# Supplementary Note: Substitutions in a Minibinder against the GGA2 VHS Domain

The surface considered here poses a mixed chemical problem. Exposed aromatic and aliphatic side chains lie among several lysines and an arginine, with a few acidic residues between them. A binder must therefore cover greasy patches while placing charge with care. The target is the VHS domain of human GGA2, an adaptor domain that recognizes acidic dileucine sorting signals. All structures and binding effects described below were computed, not measured.

Target sequence: ATDPSMSEQDWSAIQNFCEQVNTDPNGPTHAPWLLAHKIQSPQEKEALYALTVLEMCMNHCGEKFHSEVAKFRFLNELIKVLSPKYLGSWATGKVKGRVIEILFSWTVWFPEDIKIRDAYQMLKKQGIIKQ

Starting minibinder sequence: VNEKQRKELENAIIAFEFEAANFFKFLSSDGSESPYFFLSGGPNEEEYEKELKEDLEELLKTFKILIALLKEFLKNQ

Structure prediction before any mutation:
Amino acid sequence: ATDPSMSEQDWSAIQNFCEQVNTDPNGPTHAPWLLAHKIQSPQEKEALYALTVLEMCMNHCGEKFHSEVAKFRFLNELIKVLSPKYLGSWATGKVKGRVIEILFSWTVWFPEDIKIRDAYQMLKKQGIIKQ
Amino acid sequence: VNEKQRKELENAIIAFEFEAANFFKFLSSDGSESPYFFLSGGPNEEEYEKELKEDLEELLKTFKILIALLKEFLKNQ
């Protein structure tokens, strides 16, 4: 059975997280880093949850959060999850799929972020993303 | 108040440590762990180098802010 209320608890927690992030002067630059660490977790459930939080925060945590995510230093942390040289040998297909899905969506929703587009195109050129 | 000054100093320490940790990551010895290295040689190499320089400038900014706050704190002793 579908449970649309599952995302309401996550949404409420994400809204609280965004408020905390924007209250702290260092919050917008540090929050993406904390999420990256959790995304790189060997525990699939933790990584998937962190990816959902990242996806939602990109739309809702303000310009400073957005600009930190749209930097190569952050994008490289997502790329490590996909790269066989680093975390890709043990990251689950579900986690990898979510990373790819999120990156693609950002190329569509945030086409002005050239670093995101460049990272996505590099992954395609390397054969990590198939299309 | 004194609590506000302590909070400002704490925030400055955190900002400096964050930027230093990120910048040190770029300088790791074999380069394969460096975020710069993942994207080097691609079409965005110039943008990556620009970002690295901007990150260094931000590190220096956080250091200058921290030093200024420490000097102000010492004058108030």

The target site includes His30, Trp33, Phe72, Tyr86 and Met122, with Lys71, Arg73, Lys80 and Lys115 supplying positive charge and Glu77 and Asp118 negative charge. The binder met it with two helices and the loop joining them. Each variant below was compared with the working design, meaning the best design up to that point.

## 1. F18E + E33D

When F18E + E33D was introduced into the working design, predicted binding to the target declined. Phe18, in the binder's first helix, had packed against the target's Thr29, His30 and Trp33. Glu18 kept only His30, which it both touched and hydrogen-bonded. In the loop, Asp33 gained a backbone hydrogen bond to the target's Tyr86, where Glu33 had made only slight contact. A charged side chain in place of a greasy ring may have contributed, but the pair was not separated. The starting design remained the working design.

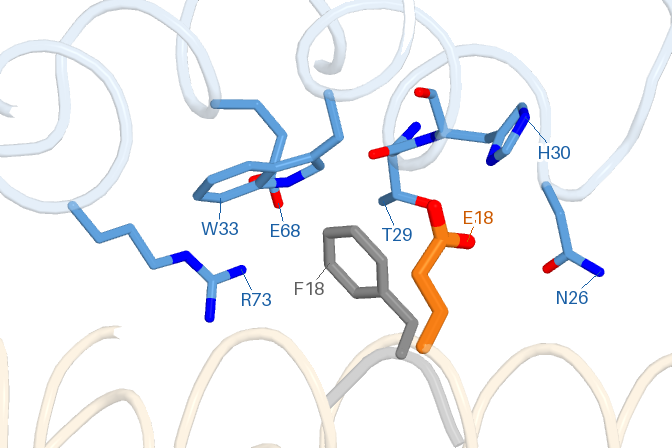
Close-up of F18E, with the old side chain in gray, the new one in orange and target residues, including His30 and Trp33, in blue. In every panel, a dashed line is a polar contact in that particular model; the text counts only contacts that most of the models share.

## 2. K25N + Y48D

Against the working design, K25N + Y48D was predicted to leave a much poorer binder. Lys25, in the first helix, had formed a salt bridge with the target's Glu77, although the like-charged Lys80 lay nearby. Tyr48, in the second helix, had packed on the target's Phe72. The variant's placement on the target was too uncertain for its new contacts to be read. Asparagine carries no charge to pair with Glu77, which may be part of the cause. The variant was set aside.

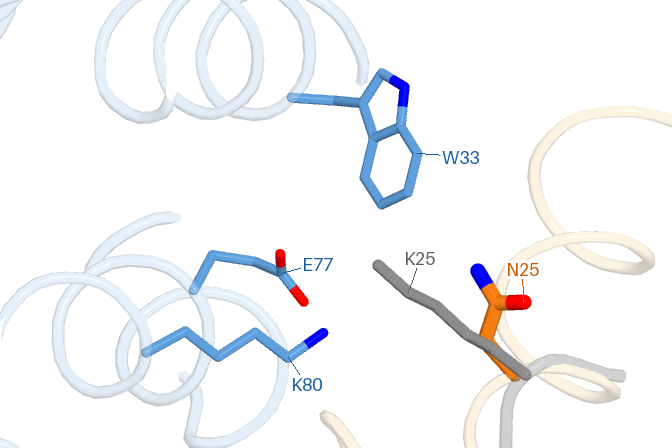
Close-up of K25N, laid onto the earlier design's pose, with the target's Trp33, Glu77 and Lys80.

## 3. F18T + S29D

After F18T + S29D, the binder showed a predicted gain in affinity over the working design. Thr18 still packed on the target's Thr29 and His30 and added a hydrogen bond to His30, but it gave up Phe18's contact with Trp33. Ser29, in the loop, had made no steady contact; Asp29 formed a salt bridge with the target's Lys80, despite the nearby negative charge of Glu77. That new charge pairing is a plausible contributor, though the binder also shifted its pose and the two substitutions were not tested apart. Both were carried forward.

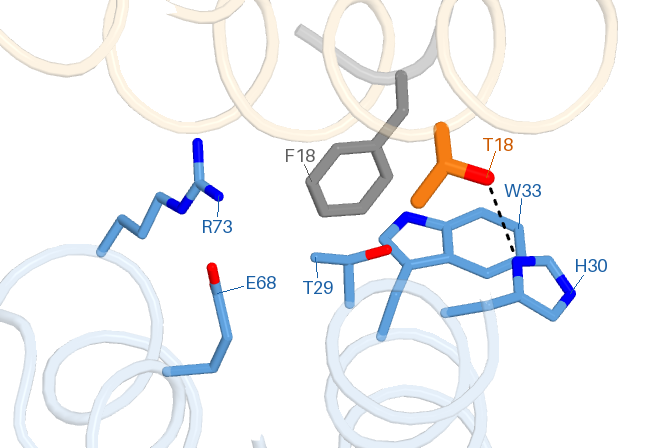
Close-up of F18T, with the target's Thr29, His30 and Trp33 among the residues drawn.

## 4. L39V + P43F

Once L39V + P43F was introduced, the predicted interaction between binder and target weakened greatly. Both positions lie in the binder's loop, and neither Leu39 nor Pro43 had a steady target contact in the working design. No reliable placement emerged for the variant, so the interface offers no explanation. The result cannot be assigned to either the smaller aliphatic side chain at 39 or the bulky aromatic one at 43. The working design was unchanged.

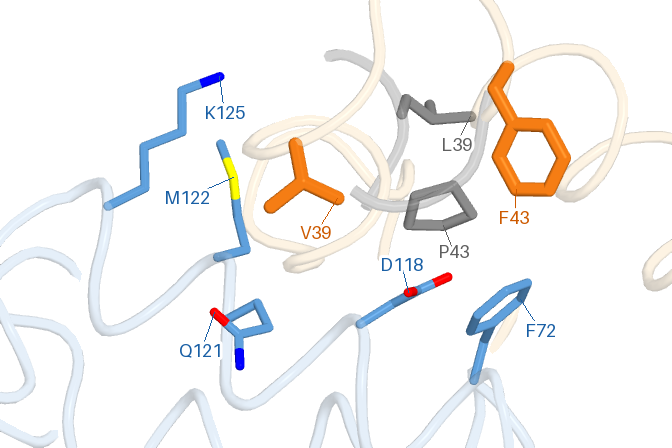
Close-up of L39V and P43F, laid onto the earlier design's pose, with the target's Phe72, Asp118 and Met122 among the residues drawn.

## 5. N22W

Should N22W be adopted, the prediction was that the target would be held more tightly. Asn22, in the first helix, had packed on the target's Trp33 and Arg73. Trp22 kept both contacts and extended them to Phe74 and Glu77. The pose shifted as well: the binder's Lys25 now touched Trp33, while Thr18 lost its packing on Thr29 and His30. The larger aromatic surface probably accounts for some of the gain, and here no second substitution clouds the comparison. N22W joined the working design.

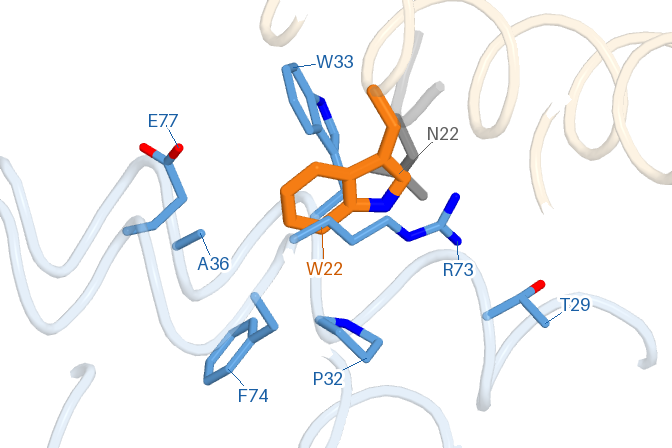
Close-up of N22W, with the target's Trp33, Arg73, Phe74 and Glu77 among the residues drawn.

## 6. P43L + E47M

When P43L + E47M was introduced into the working design, predicted binding held steady. Leu43, like Pro43 before it, made no steady contact from the loop. In the second helix, Glu47 had packed on the target's Phe72; Met47 kept that contact and added Ile114 and Lys115. Elsewhere, the binder's Tyr36 lost its packing on Ile79. The extra contacts thus brought no predicted benefit overall, and the pair was not adopted.

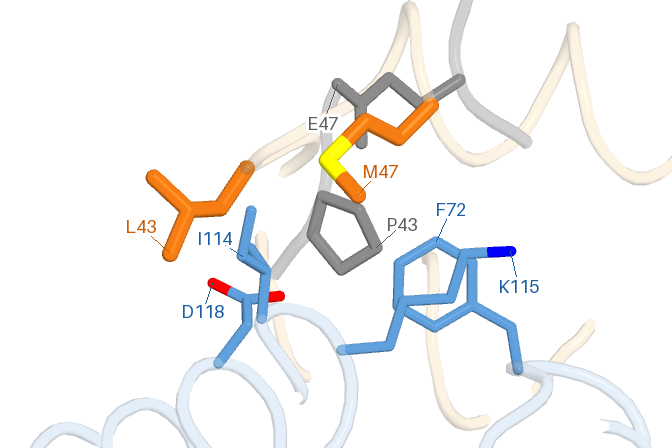
Close-up of E47M and P43L, with the target's Phe72, Ile114, Lys115 and Asp118.

## 7. E33N + L39V

Against the working design, E33N + L39V was predicted to leave a better binder. Glu33, in the loop, had no steady contact, whereas the backbone at Asn33 hydrogen-bonded to the target's Lys85. Val39 made only slight contact with Asn76, where Leu39 had made none that was steady. Other changes accompanied these: Trp22 reached Pro32 and Phe26 regained Phe72, but Ile14 lost His30. The new backbone hydrogen bond may have helped, although the pair leaves each substitution's share unknown. Both entered the working design.

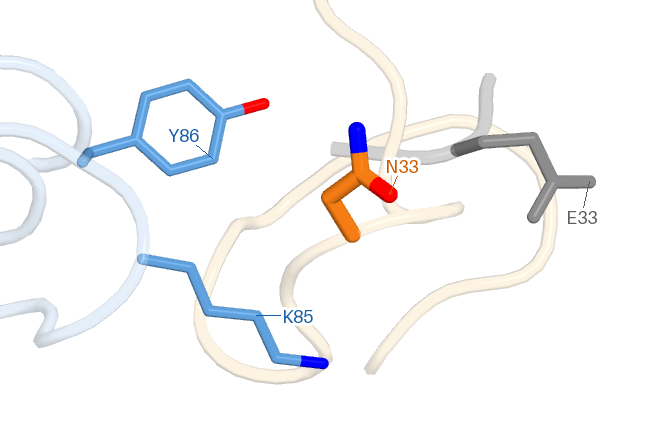
Close-up of E33N, with the old binder laid onto the new pose and the target's Lys85 and Tyr86 drawn.

## 8. A21P + F38G

After A21P + F38G, the binder showed a predicted loss in affinity relative to the working design. In the first helix, Pro21 kept Ala21's packing on the target's Trp33. The visible loss was in the loop, where Phe38 had packed on Phe72, Ile79, Asp118, Ala119 and Met122 and had made a backbone hydrogen bond to Asn76. Gly38 retained no steady contact. Glycine has no side chain with which to fill that greasy patch, a likely contributor, but an effect of the proline cannot be excluded. The variant was not retained.

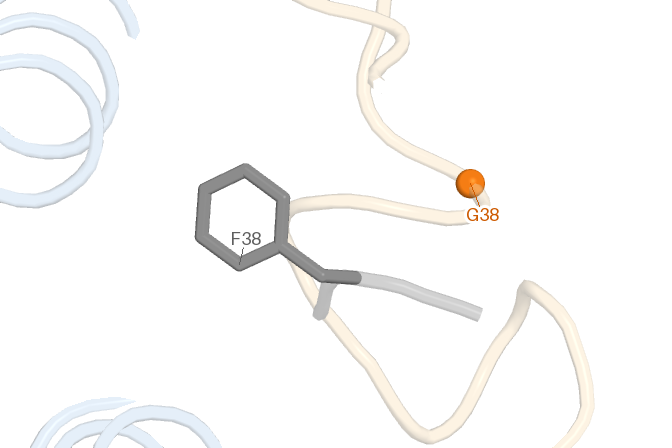
Close-up of F38G, with the old binder laid onto the new pose and no target residue close enough to be drawn.

## 9. D55E

Once D55E was introduced, the predicted interaction between binder and target weakened greatly. Asp55, in the second helix, had formed salt bridges with both Lys71 and Arg73 of the target. Glu55 kept its contacts with Arg73 but lost the bridge to Lys71. The charge was the same and only the side chain was longer, so the added length seems poorly suited to this spot. Asp55 stayed in the working design.

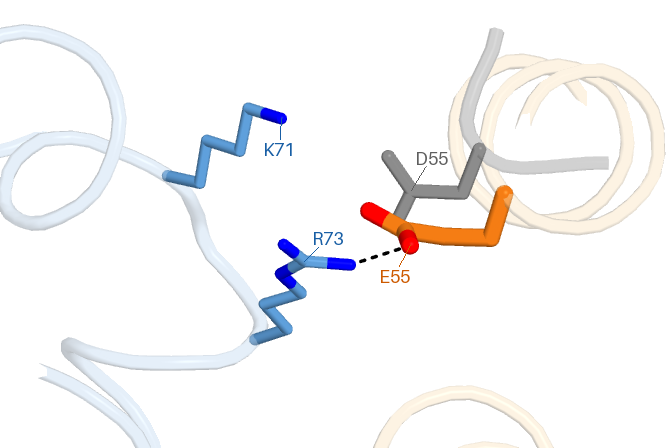
Close-up of D55E, with the target's Lys71 and Arg73.

## 10. F26W + N44V

Should F26W + N44V be adopted, the prediction was that the target would be held more weakly. Phe26, in the first helix, had packed on the target's Phe72 and Arg73, but Trp26 made no steady contact. In the loop, Asn44 had packed on Phe72 and hydrogen-bonded to Asp118; Val44 merely grazed both. Valine's side chain cannot hydrogen-bond, which may explain part of the loss. Phe38 also lost its backbone hydrogen bond to Asn76, so the effect cannot be pinned to one position. The working design stood.

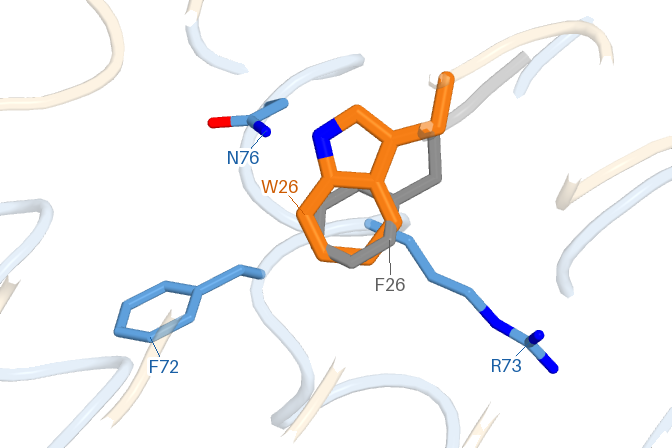
Close-up of F26W, with the target's Phe72, Arg73 and Asn76.

## 11. A15N + W22S

When A15N + W22S was introduced into the working design, predicted binding to the target declined. Both positions lie in the first helix. Asn15 packed on the target's Asn26 and hydrogen-bonded to His30, improving on Ala15's slight contact. Ser22, however, kept only Trp33 from a set that had also included Pro32, Arg73, Phe74 and Glu77. Thr18 lost its hydrogen bond to His30 too. Serine's small size probably mattered, though the substitutions were made together. Neither was kept.

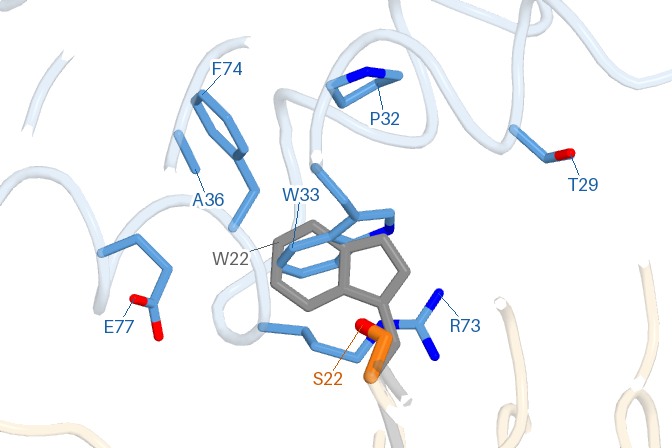
Close-up of W22S, with the target's Pro32, Trp33, Arg73, Phe74 and Glu77 among the residues drawn.

## 12. F38R

Against the working design, F38R was predicted to leave a poorer binder. This single substitution in the loop replaced an aromatic ring with a long, positively charged side chain. Arg38 held none of Phe38's steady contacts with Phe72, Ile79, Asp118, Ala119 and Met122, and the backbone hydrogen bond to the target's Asn76 also disappeared. A charged group is probably a poor match for this largely greasy patch. Phe38 was retained.

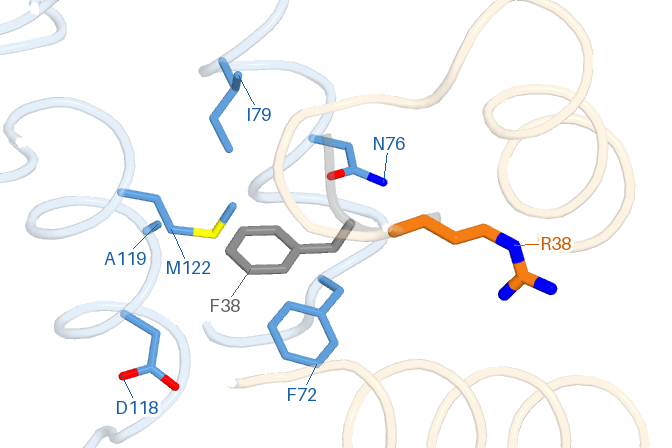
Close-up of F38R, with the target's Phe72, Asn76, Ile79, Asp118, Ala119 and Met122.

## 13. E19R + E51S

After E19R + E51S, the binder showed a large predicted loss in affinity relative to the working design. In the first helix, Glu19 had bridged to the target's Arg73; Arg19 instead paired with Glu68 and sat near the like-charged Lys71 and Arg73. In the second helix, Glu51 had formed a salt bridge with Lys115, and its side chain had hydrogen-bonded to the backbone of Phe72 and Arg73. Ser51 kept only packing on Phe72. Removing negative charge from a basic region probably hurt, but the two positions cannot be ranked. The variant was rejected.

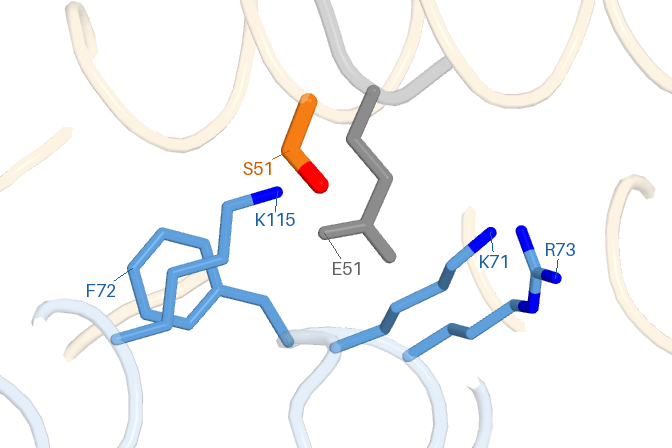
Close-up of E51S, with the target's Lys71, Phe72, Arg73 and Lys115.

## 14. V39I + E51T

Once V39I + E51T was introduced, the predicted interaction between binder and target weakened greatly. Ile39, in the loop, lost Val39's slight contact with the target's Asn76. Thr51, in the second helix, still packed on Phe72 but lost Glu51's salt bridge to Lys115, its packing on Lys71 and its hydrogen bonds to the target backbone. Threonine carries no charge to pair with Lys115, a probable contributor, although V39I was present as well. The working design did not change.

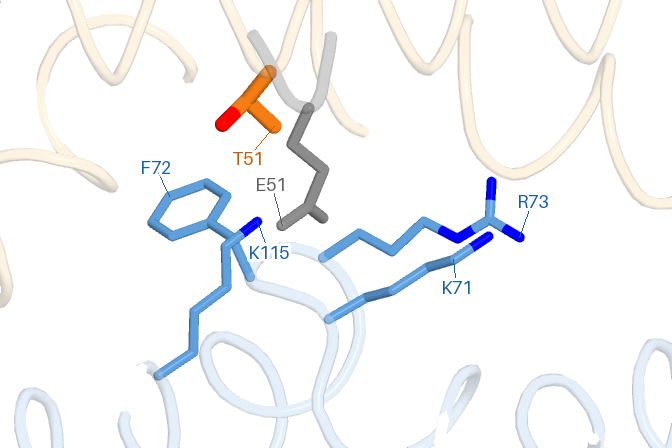
Close-up of E51T, with the target's Lys71, Phe72, Arg73 and Lys115.

## 15. E51R

Should E51R be adopted, the prediction was that the target would be held much more weakly. With no accompanying substitution, Arg51 barely met Phe72 and lost every other contact of Glu51. The pose shifted, and Phe26 lost its packing on both Phe72 and Arg73. Reversing the charge beside the target's Lys115 is a likely reason. Glu51 remained in place.

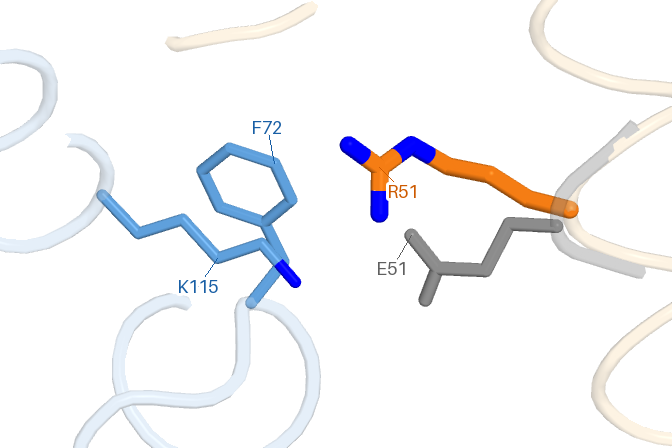
Close-up of E51R, with the old binder laid onto the new pose and the target's Phe72 and Lys115 drawn.

## 16. S34A

When S34A was introduced into the working design, predicted binding held steady. Ser34, in the loop, had packed on the target's Tyr86, and Ala34 made no steady contact. Tyr36 rearranged nearby, gaining Ile79, Leu123 and a hydrogen bond to Ser83 while losing Pro84. These gains may have offset the loss. Ser34 was kept.

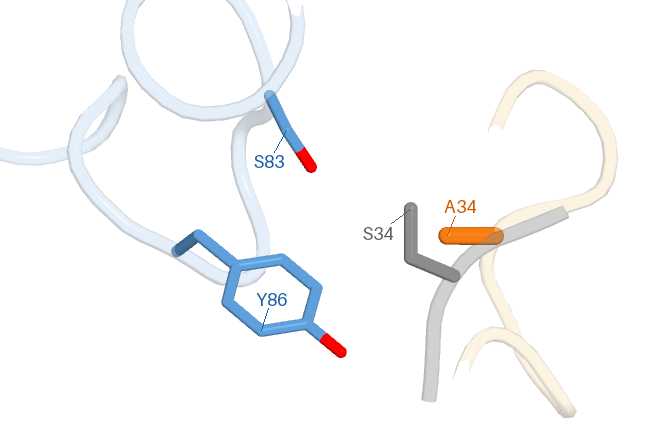
Close-up of S34A, with the target's Ser83 and Tyr86.

## The final design

The best design was the one reached with E33N + L39V. It differs from the start by F18T, N22W, S29D, E33N and L39V, and was predicted to bind far more strongly, with a confidently modelled interface.

Final minibinder sequence: VNEKQRKELENAIIAFETEAAWFFKFLSDDGSNSPYFFVSGGPNEEEYEKELKEDLEELLKTFKILIALLKEFLKNQ

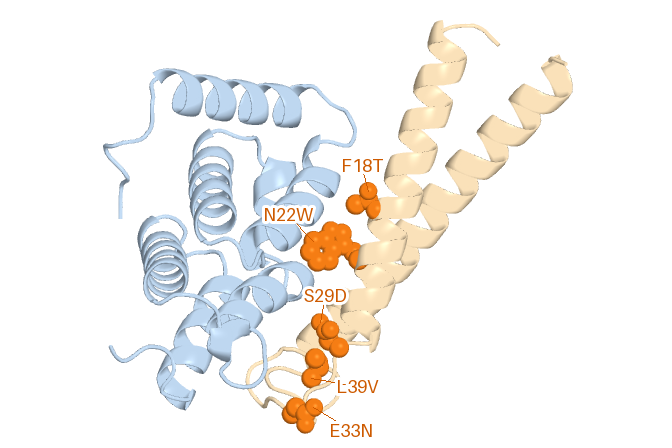
The whole final complex, with the target in pale blue, the binder in pale orange and the side chains that differ from the start as orange spheres.

## What this target wants from a binder

The predictions favor acidic side chains facing the target's basic region. At binder position 51, glutamate was preferred: arginine alone was much worse, as were serine and threonine in paired variants. Position 55 favored aspartate over the longer glutamate. Glu19 pairs with Arg73, but its reversal was tested only alongside E51S.

Aromatic surface was favored at two positions. Trp22 outperformed asparagine on its own, and its replacement by serine was unfavorable within a pair. Phe38 filled a largely greasy patch that arginine could not, and glycine also fared worse in a pair. Phe26 and Asn44 are better left alone, although they were changed only together.

Other lessons are less certain. Threonine at 18 and aspartate at 29 arrived together, as did asparagine at 33 and valine at 39. Lys25 and Tyr48 were lost together, at great predicted cost. Position 34 tolerated alanine, and P43L + E47M was neutral, whereas phenylalanine at 43 appeared only in a much poorer pair. Overall, the predictions favor keeping the acidic contacts and broad aromatic packing, and avoiding positive charge at 51 and charge at 38.